# Fitting a minibinder to an archaeal Nudix hydrolase

A surface that mixes acids, bases and hydrophobic side chains poses a chemical problem: a binder has to cover the oily parts without stranding a charge or crowding like charges together. The site here is such a surface, on a Nudix hydrolase domain-containing protein from Candidatus Woesearchaeota. The binder has 69 residues and forms two helices joined by a loop.

Target sequence: MRRSVAVIIHDKGKVLFVRRSKFRKSLPGVWSLPAETIVEKEPISDAAERCAWHELGLKIKMGDLVDELQKDNGERLFFVTASIVEGEPRINTDEIEKICWAAPRDFLNDFKDKDNDLGDGLLHLKERLINIIPKN

Starting binder: SRAALEKEYADLQKEYDVLMASYEKHKRLKAEGKSPYPPEEIERNIELAARLIKETEEDLAETEAKLAQ

The predicted pose of the binder on its target:
Amino acid sequence: MRRSVAVIIHDKGKVLFVRRSKFRKSLPGVWSLPAETIVEKEPISDAAERCAWHELGLKIKMGDLVDELQKDNGERLFFVTASIVEGEPRINTDEIEKICWAAPRDFLNDFKDKDNDLGDGLLHLKERLINIIPKN
Amino acid sequence: SRAALEKEYADLQKEYDVLMASYEKHKRLKAEGKSPYPPEEIERNIELAARLIKETEEDLAETEAKLAQ
């Protein structure tokens, strides 16, 4: 069964959202969380770290595993929080075309009634994302 | 191969340790009653961690049995 991880990278109440490159085959130009396929029995934390490094050039430390979405296609998508240990986001333009640091409430409000512009992970979390990040 | 099984076991052990730390953290937060998280998020984390710990324990047992033989 395919497993994937979506990484909620947060700092001071804001989350790092990414817009998928228009050159991607799946969901081009869609806003999402950084995400990566988990290889075999790879720890979820290792997959999250690999995701952040490859897509954004960031070293992260996983915080909490906060949710799981069982997709209709049988995929299990795990959601983890993470904080930046080292680096600043550097976009890999083959994967990501844009980034946005925003408080979840502000981001969701900006995309109210624009569900087609959001990836499955964000649609699944929506309002819960506000509660997943510790308040300042 | 034995090397592949040993790596799998180590990976599963790391996963188990992470899940246990999360489970114990959230149990403590619930007991203390002072948390930046809403109570329902704490309960969800406890239940999610408990479920995944059980899955990981089953995988560890299976891998351990393969290594024994």

All structures and effects on binding described here are computed predictions, not measurements. Each round mutates the working design, meaning the best so far, and is compared with it. Mutations always refer to the binder.

## 1. P36D/R51Q

Will the target be bound less tightly after P36D/R51Q?

Yes, less tightly, according to the prediction. In the binder's loop, P36 rests against target P134, whereas D36 only grazes target K135. On helix 2, Q51 gives up the arginine's salt bridge to target E68. Either loss could be responsible, and the starting binder remains the working design.

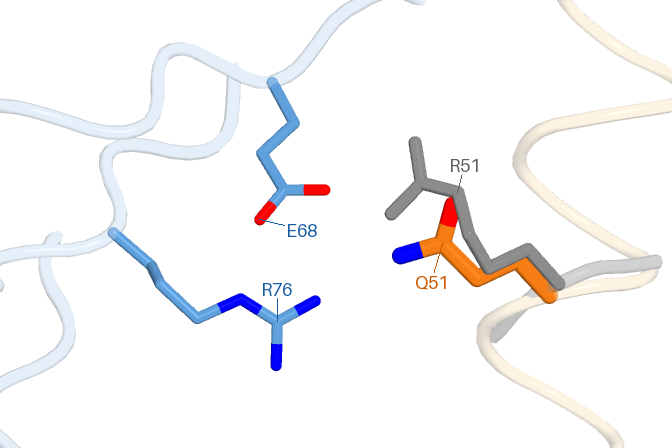
R51Q beside target E68 and R76, with the old side chain gray, the new one orange and the target's residues blue. Each close-up shows one of several predicted models, with close polar atoms joined by dashes; the description keeps to bonds found in a majority of the models.

## 2. D11N/D59A

Would D11N/D59A strengthen how the binder grips the target?

No, predicted binding stays roughly where it is. On helix 1, N11 keeps contact with target P43, adds target K41 and removes a negative charge near target D46. On helix 2, A59 loses the salt bridge to target K41, but binder E8 forms one instead. These changes may offset each other, and neither mutation is kept.

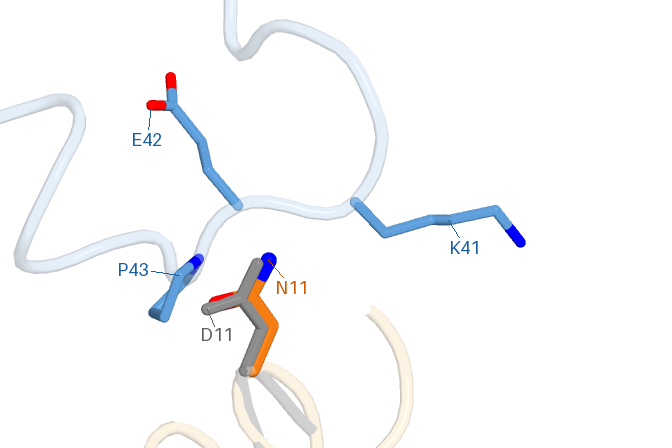
D11N with target K41, E42 and P43.

## 3. K14A/L48Q

Is binding to the target preserved in the K14A/L48Q variant?

No, it is predicted to fall sharply. Binder K14 normally lies against target P43 and pairs with target D46, while binder L48 covers target L65, V66 and D67. Alanine cannot form that salt bridge, and glutamine is a polar substitute for leucine. The variant cannot be placed reliably on the target, so its contacts are unknown, and it is discarded.

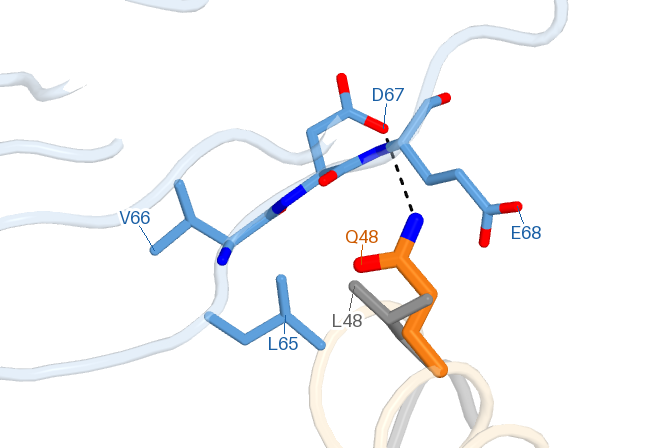
L48Q with target L65, V66, D67 and E68.

## 4. L52W

Hypothetically, would L52W make this binder worse at binding the target or better?

Worse, as modelled. On helix 2, L52 nestles against target L65 and F78. Tryptophan keeps both, reaches target R76 and hydrogen-bonds to target E68. The added contacts do not explain the decline, though the large ring may fit this patch awkwardly. Leucine stays.

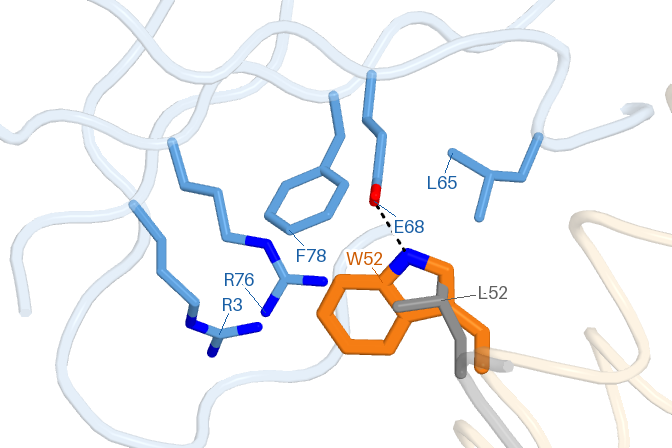
L52W among target R3, L65, E68, R76 and F78.

## 5. L19F/R51E

Will the target be bound less tightly after L19F/R51E?

Yes, far less tightly in the prediction. On helix 1, L19 hardly reaches target L65, while F19 presses against both it and target I44. Binder E15, however, loses its hold on target I44, and E51 sets a negative charge beside target E68, where arginine makes a salt bridge. Repulsion is a plausible cause, but phenylalanine may share the blame. Both are dropped.

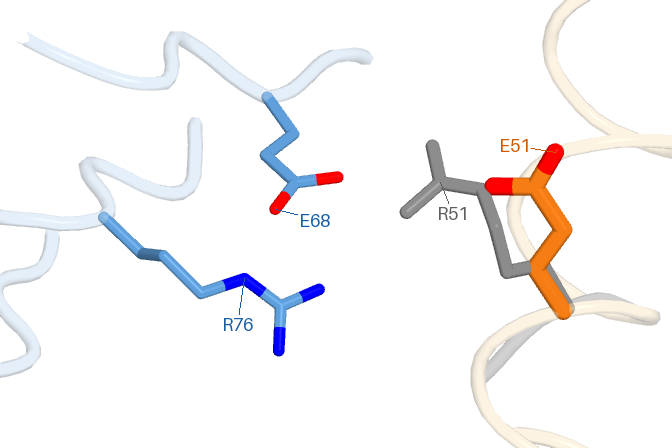
R51E with target E68 and R76.

## 6. E41K

Would E41K strengthen how the binder grips the target?

No, it greatly weakens the computed grip. Binder E41, on helix 2, forms a salt bridge with target R128 and touches target N131. Lysine finds a hydrogen bond to the backbone of target V66 but brings positive charge close to R128, and binder Y37 slips off target P134. Turning attraction into repulsion probably unsettles this end of the interface, so glutamate stays.

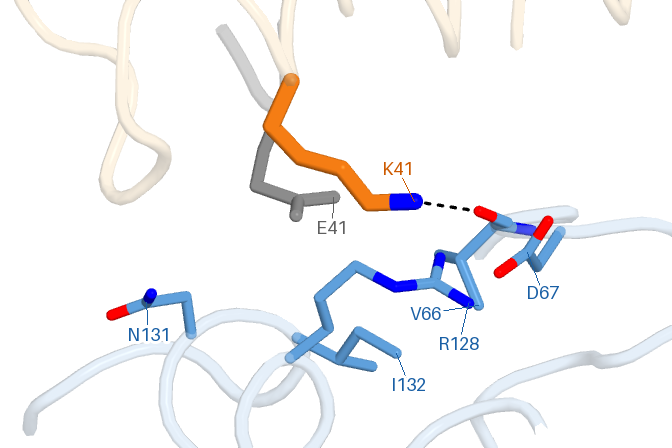
E41K with target V66, D67, R128, N131 and I132.

## 7. K25E/R44L

Is binding to the target preserved in the K25E/R44L variant?

No, predicted binding is reduced. On helix 1, E25 loses the lysine's salt bridge to target D64. On helix 2, L44 removes a positive charge near target R128, but also most of the contact that arginine makes with it. Any relief from repulsion seems too small to cover these losses, and the pair is set aside.

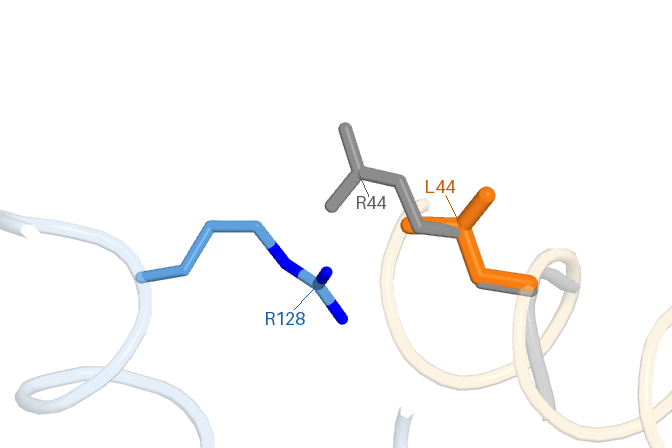
R44L beside target R128.

## 8. D59K

Hypothetically, would D59K make this binder worse at binding the target or better?

The prediction is worse. Binder D59 pairs with target K41, whereas K59 finds no lasting partner. Alanine is tolerated here alongside D11N, and binder E8 takes over the salt bridge in both variants, so the trouble may lie in bringing one lysine toward another. Aspartate stays.

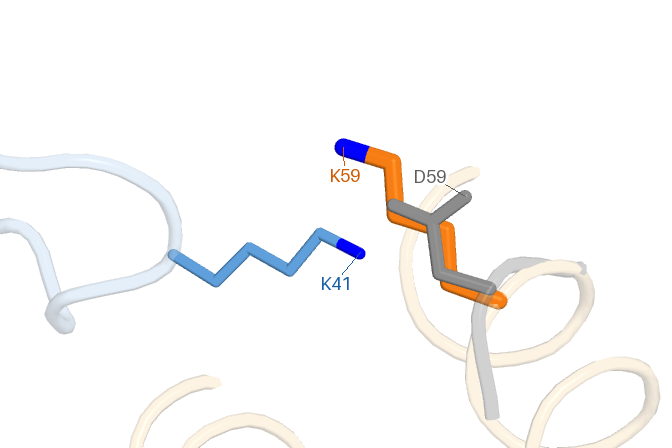
D59K beside target K41.

## 9. L48M

Will the target be bound less tightly after L48M?

Yes, the computed binding is weaker. Methionine touches the same target residues as leucine, L65, V66 and D67, so the contacts offer no explanation. Leucine's branched, less flexible side chain may simply fit this strand better, and it is retained.

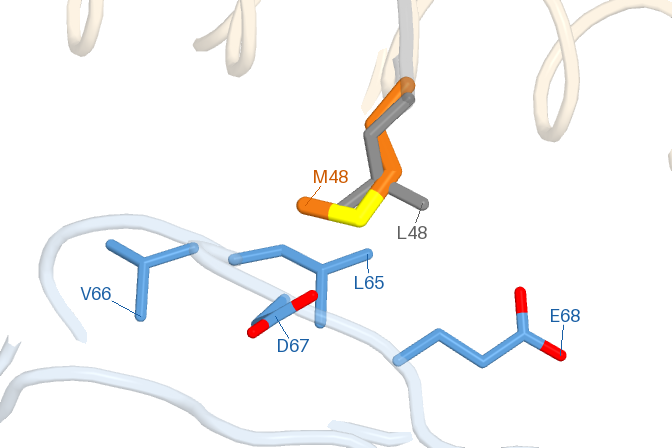
L48M against target L65, V66, D67 and E68.

## 10. E8K/P36Y

Would E8K/P36Y strengthen how the binder grips the target?

No, it weakens the predicted grip. On helix 1, K8 still touches target K41, but now carries the same charge. In the loop, Y36 covers target I133 as well as P134, while binder Y37 moves from target P134 to I132 and D64. The charge reversal or the rearranged loop could be at fault, and neither mutation is kept.

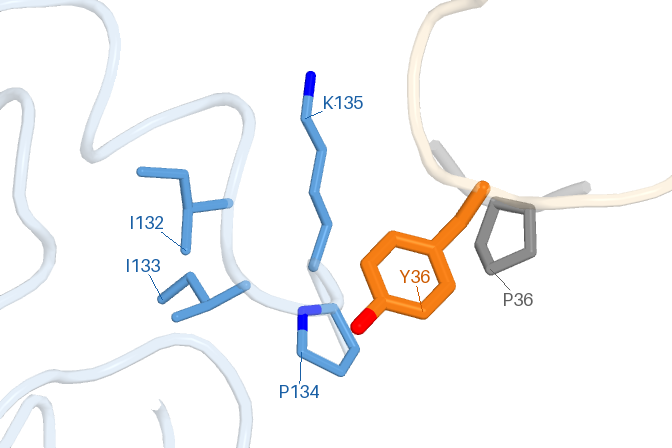
P36Y with target I132, I133, P134 and K135.

## 11. E15D

Is binding to the target preserved in the E15D variant?

It is predicted to be preserved and improved. On helix 1, D15 keeps the hydrogen bond to the backbone of target I44 and now leans on target P43 instead of I44. Elsewhere, binder P36 gains a backbone-to-backbone hydrogen bond with target K135, although binder D59 loses its salt bridge. The shorter acid may let the helix sit more snugly. E15D enters the working design.

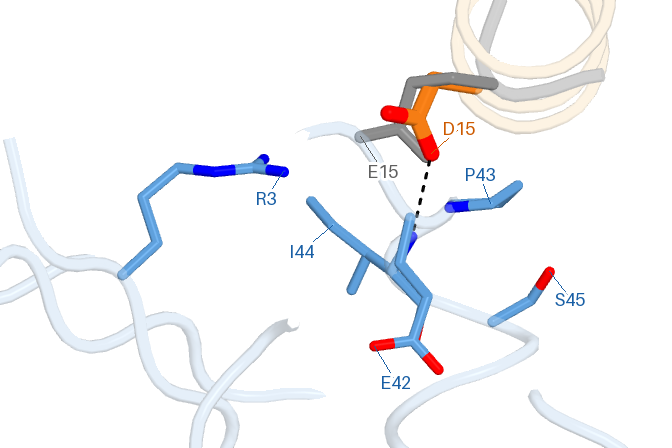
E15D with target R3, E42, P43, I44 and S45.

## 12. S22Q/I42V

Hypothetically, would S22Q/I42V make this binder worse at binding the target or better?

Better, as modelled. On helix 1, S22 hydrogen-bonds to target D64. The longer Q22 lies along target D64 and L65 and hydrogen-bonds to the L65 backbone, which binder N45 now also engages. Binder position 42, on helix 2, has no lasting target contact with either side chain. Glutamine is the likelier contributor, but the two are not tested separately, and both join the working design.

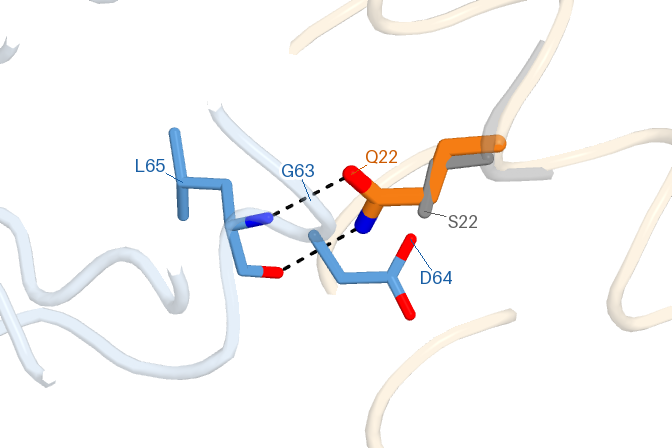
S22Q with target G63, D64 and L65.

## 13. D11F

Will the target be bound less tightly after D11F?

No, about equally tightly in the prediction. Binder D11 touches target P43, and phenylalanine spreads over target K41 and E42 too. Covering these charged loop residues with a ring apparently earns little. Together with the asparagine variant, this suggests a tolerant position. The working design keeps D11.

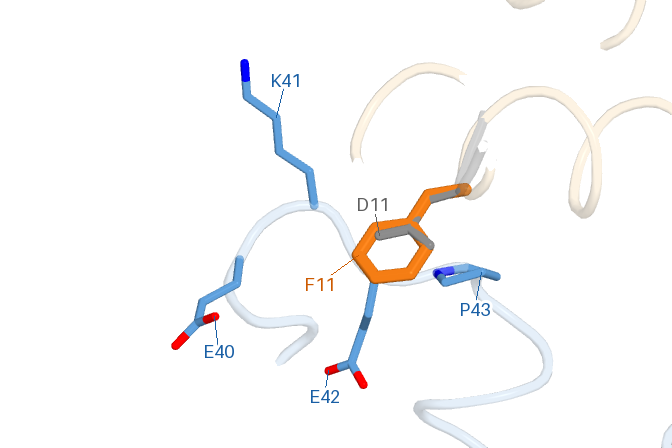
D11F with target E40, K41, E42 and P43.

## 14. Q22N/P38S

Would Q22N/P38S strengthen how the binder grips the target?

No, the modelled grip weakens. N22 hydrogen-bonds to the backbone of target G63 and L65 but lacks glutamine's packing against D64 and L65, and binder N45 loses its bond to L65. In the loop, S38 gives up the proline's contact with target N131. Lost packing at either position could account for the result, and both mutations are dropped.

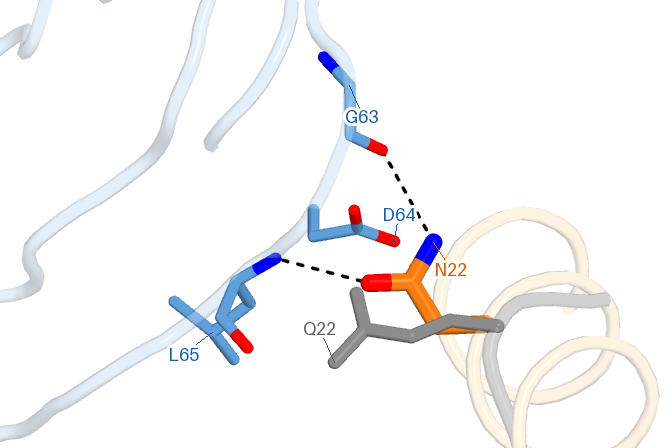
Q22N with target G63, D64 and L65.

## 15. Q22D

Is binding to the target preserved in the Q22D variant?

No, it is expected to decline. Aspartate loses glutamine's packing and its hydrogen bond to the backbone of target L65, and places a negative charge near target D64. Binder N45 again lets go of L65. This position appears to suit a longer, neutral hydrogen-bonding side chain, so Q22 stays.

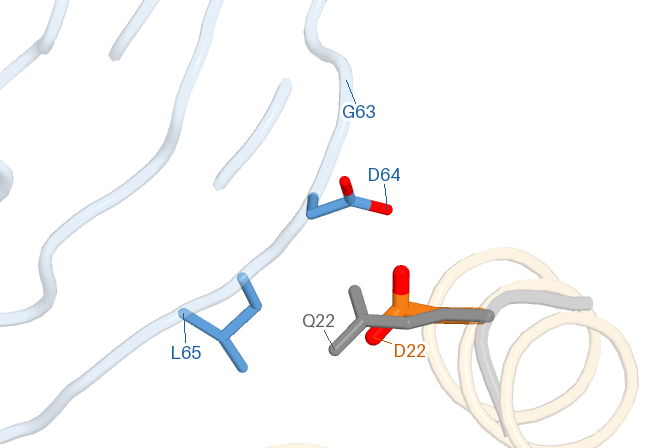
Q22D with target G63, D64 and L65.

## 16. L12P

Hypothetically, would L12P make this binder worse at binding the target or better?

Worse, by prediction. Leucine and proline both merely brush target K41, though farther away binder L48 loses contact with target E68. Proline lacks the backbone NH that helical hydrogen bonding needs, so the cost probably comes from disturbing helix 1. Leucine is retained.

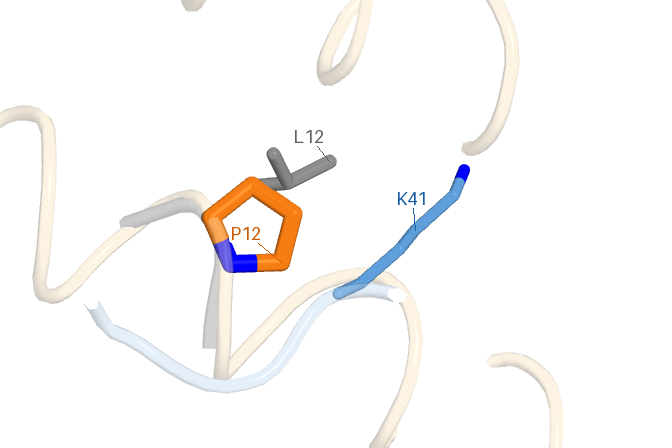
L12P near target K41.

## 17. H26K/R44Q

Will the target be bound less tightly after H26K/R44Q?

Yes, predicted binding is much weaker. On helix 1, H26 scarcely touches target D64, while K26 lies against it and hydrogen-bonds to the backbone of target L65. On helix 2, Q44 trades arginine's packing on target R128 for hydrogen bonds to R128 and D67. Meanwhile, binder K25 loses its salt bridge to D64, and binder Q22 its packing on L65. The new contacts may displace more valuable ones, and neither mutation is kept.

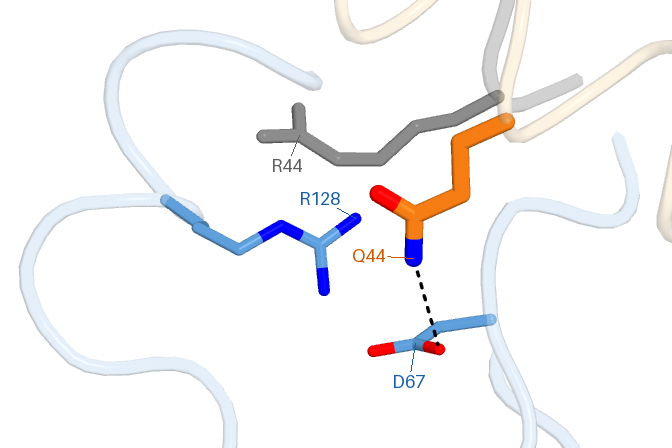
R44Q with target D67 and R128.

## The resulting design

The best design overall carries E15D/S22Q/I42V. It is predicted to bind far better than the starting binder, and its interface is modelled with confidence.

Final binder: SRAALEKEYADLQKDYDVLMAQYEKHKRLKAEGKSPYPPEEVERNIELAARLIKETEEDLAETEAKLAQ

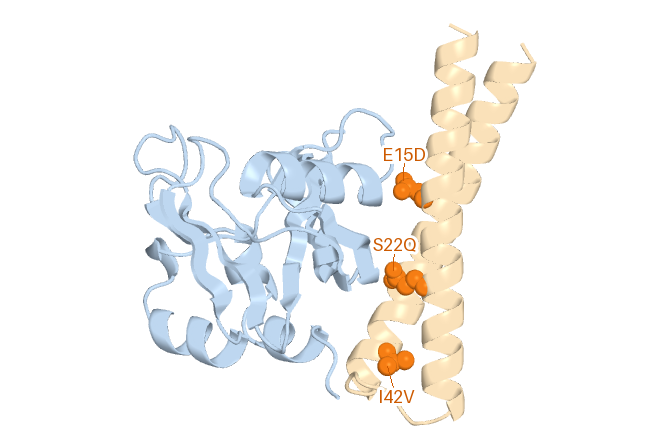
The whole final complex, with the target pale blue, the binder pale orange and the side chains that differ from the start shown as orange spheres.

## What this target wants from a binder

The predictions favor leucines at binder positions 48 and 52, covering target L65 through E68 and F78. Neither methionine at 48 nor tryptophan at 52 does as well. They also favor polar side chains that reach the target's backbone: a short acid at binder 15 for target I44, and glutamine at binder 22, accompanied by N45, for target L65.

Around this core, the predictions favor complementary charges, most clearly an acid at binder 41 facing target R128. Binder K14, K25 and R51 pair with target D46, D64 and E68, although each is mutated only alongside another position. Binder D59 pairs with target K41 again in the final model but may be dispensable, and the salt bridge from binder E55 to target R76 is untested.

On evidence from paired mutations, the binder's P36, Y37 and P38 loop is best left intact against target N131 through K135, and binder R44 is worth keeping despite the like charge of target R128. Binder position 11 appears permissive. The changes to avoid are lysine at binder 41 or 59, an acid facing target D64 or E68, proline within helix 1, and bulk added merely to touch more of the target.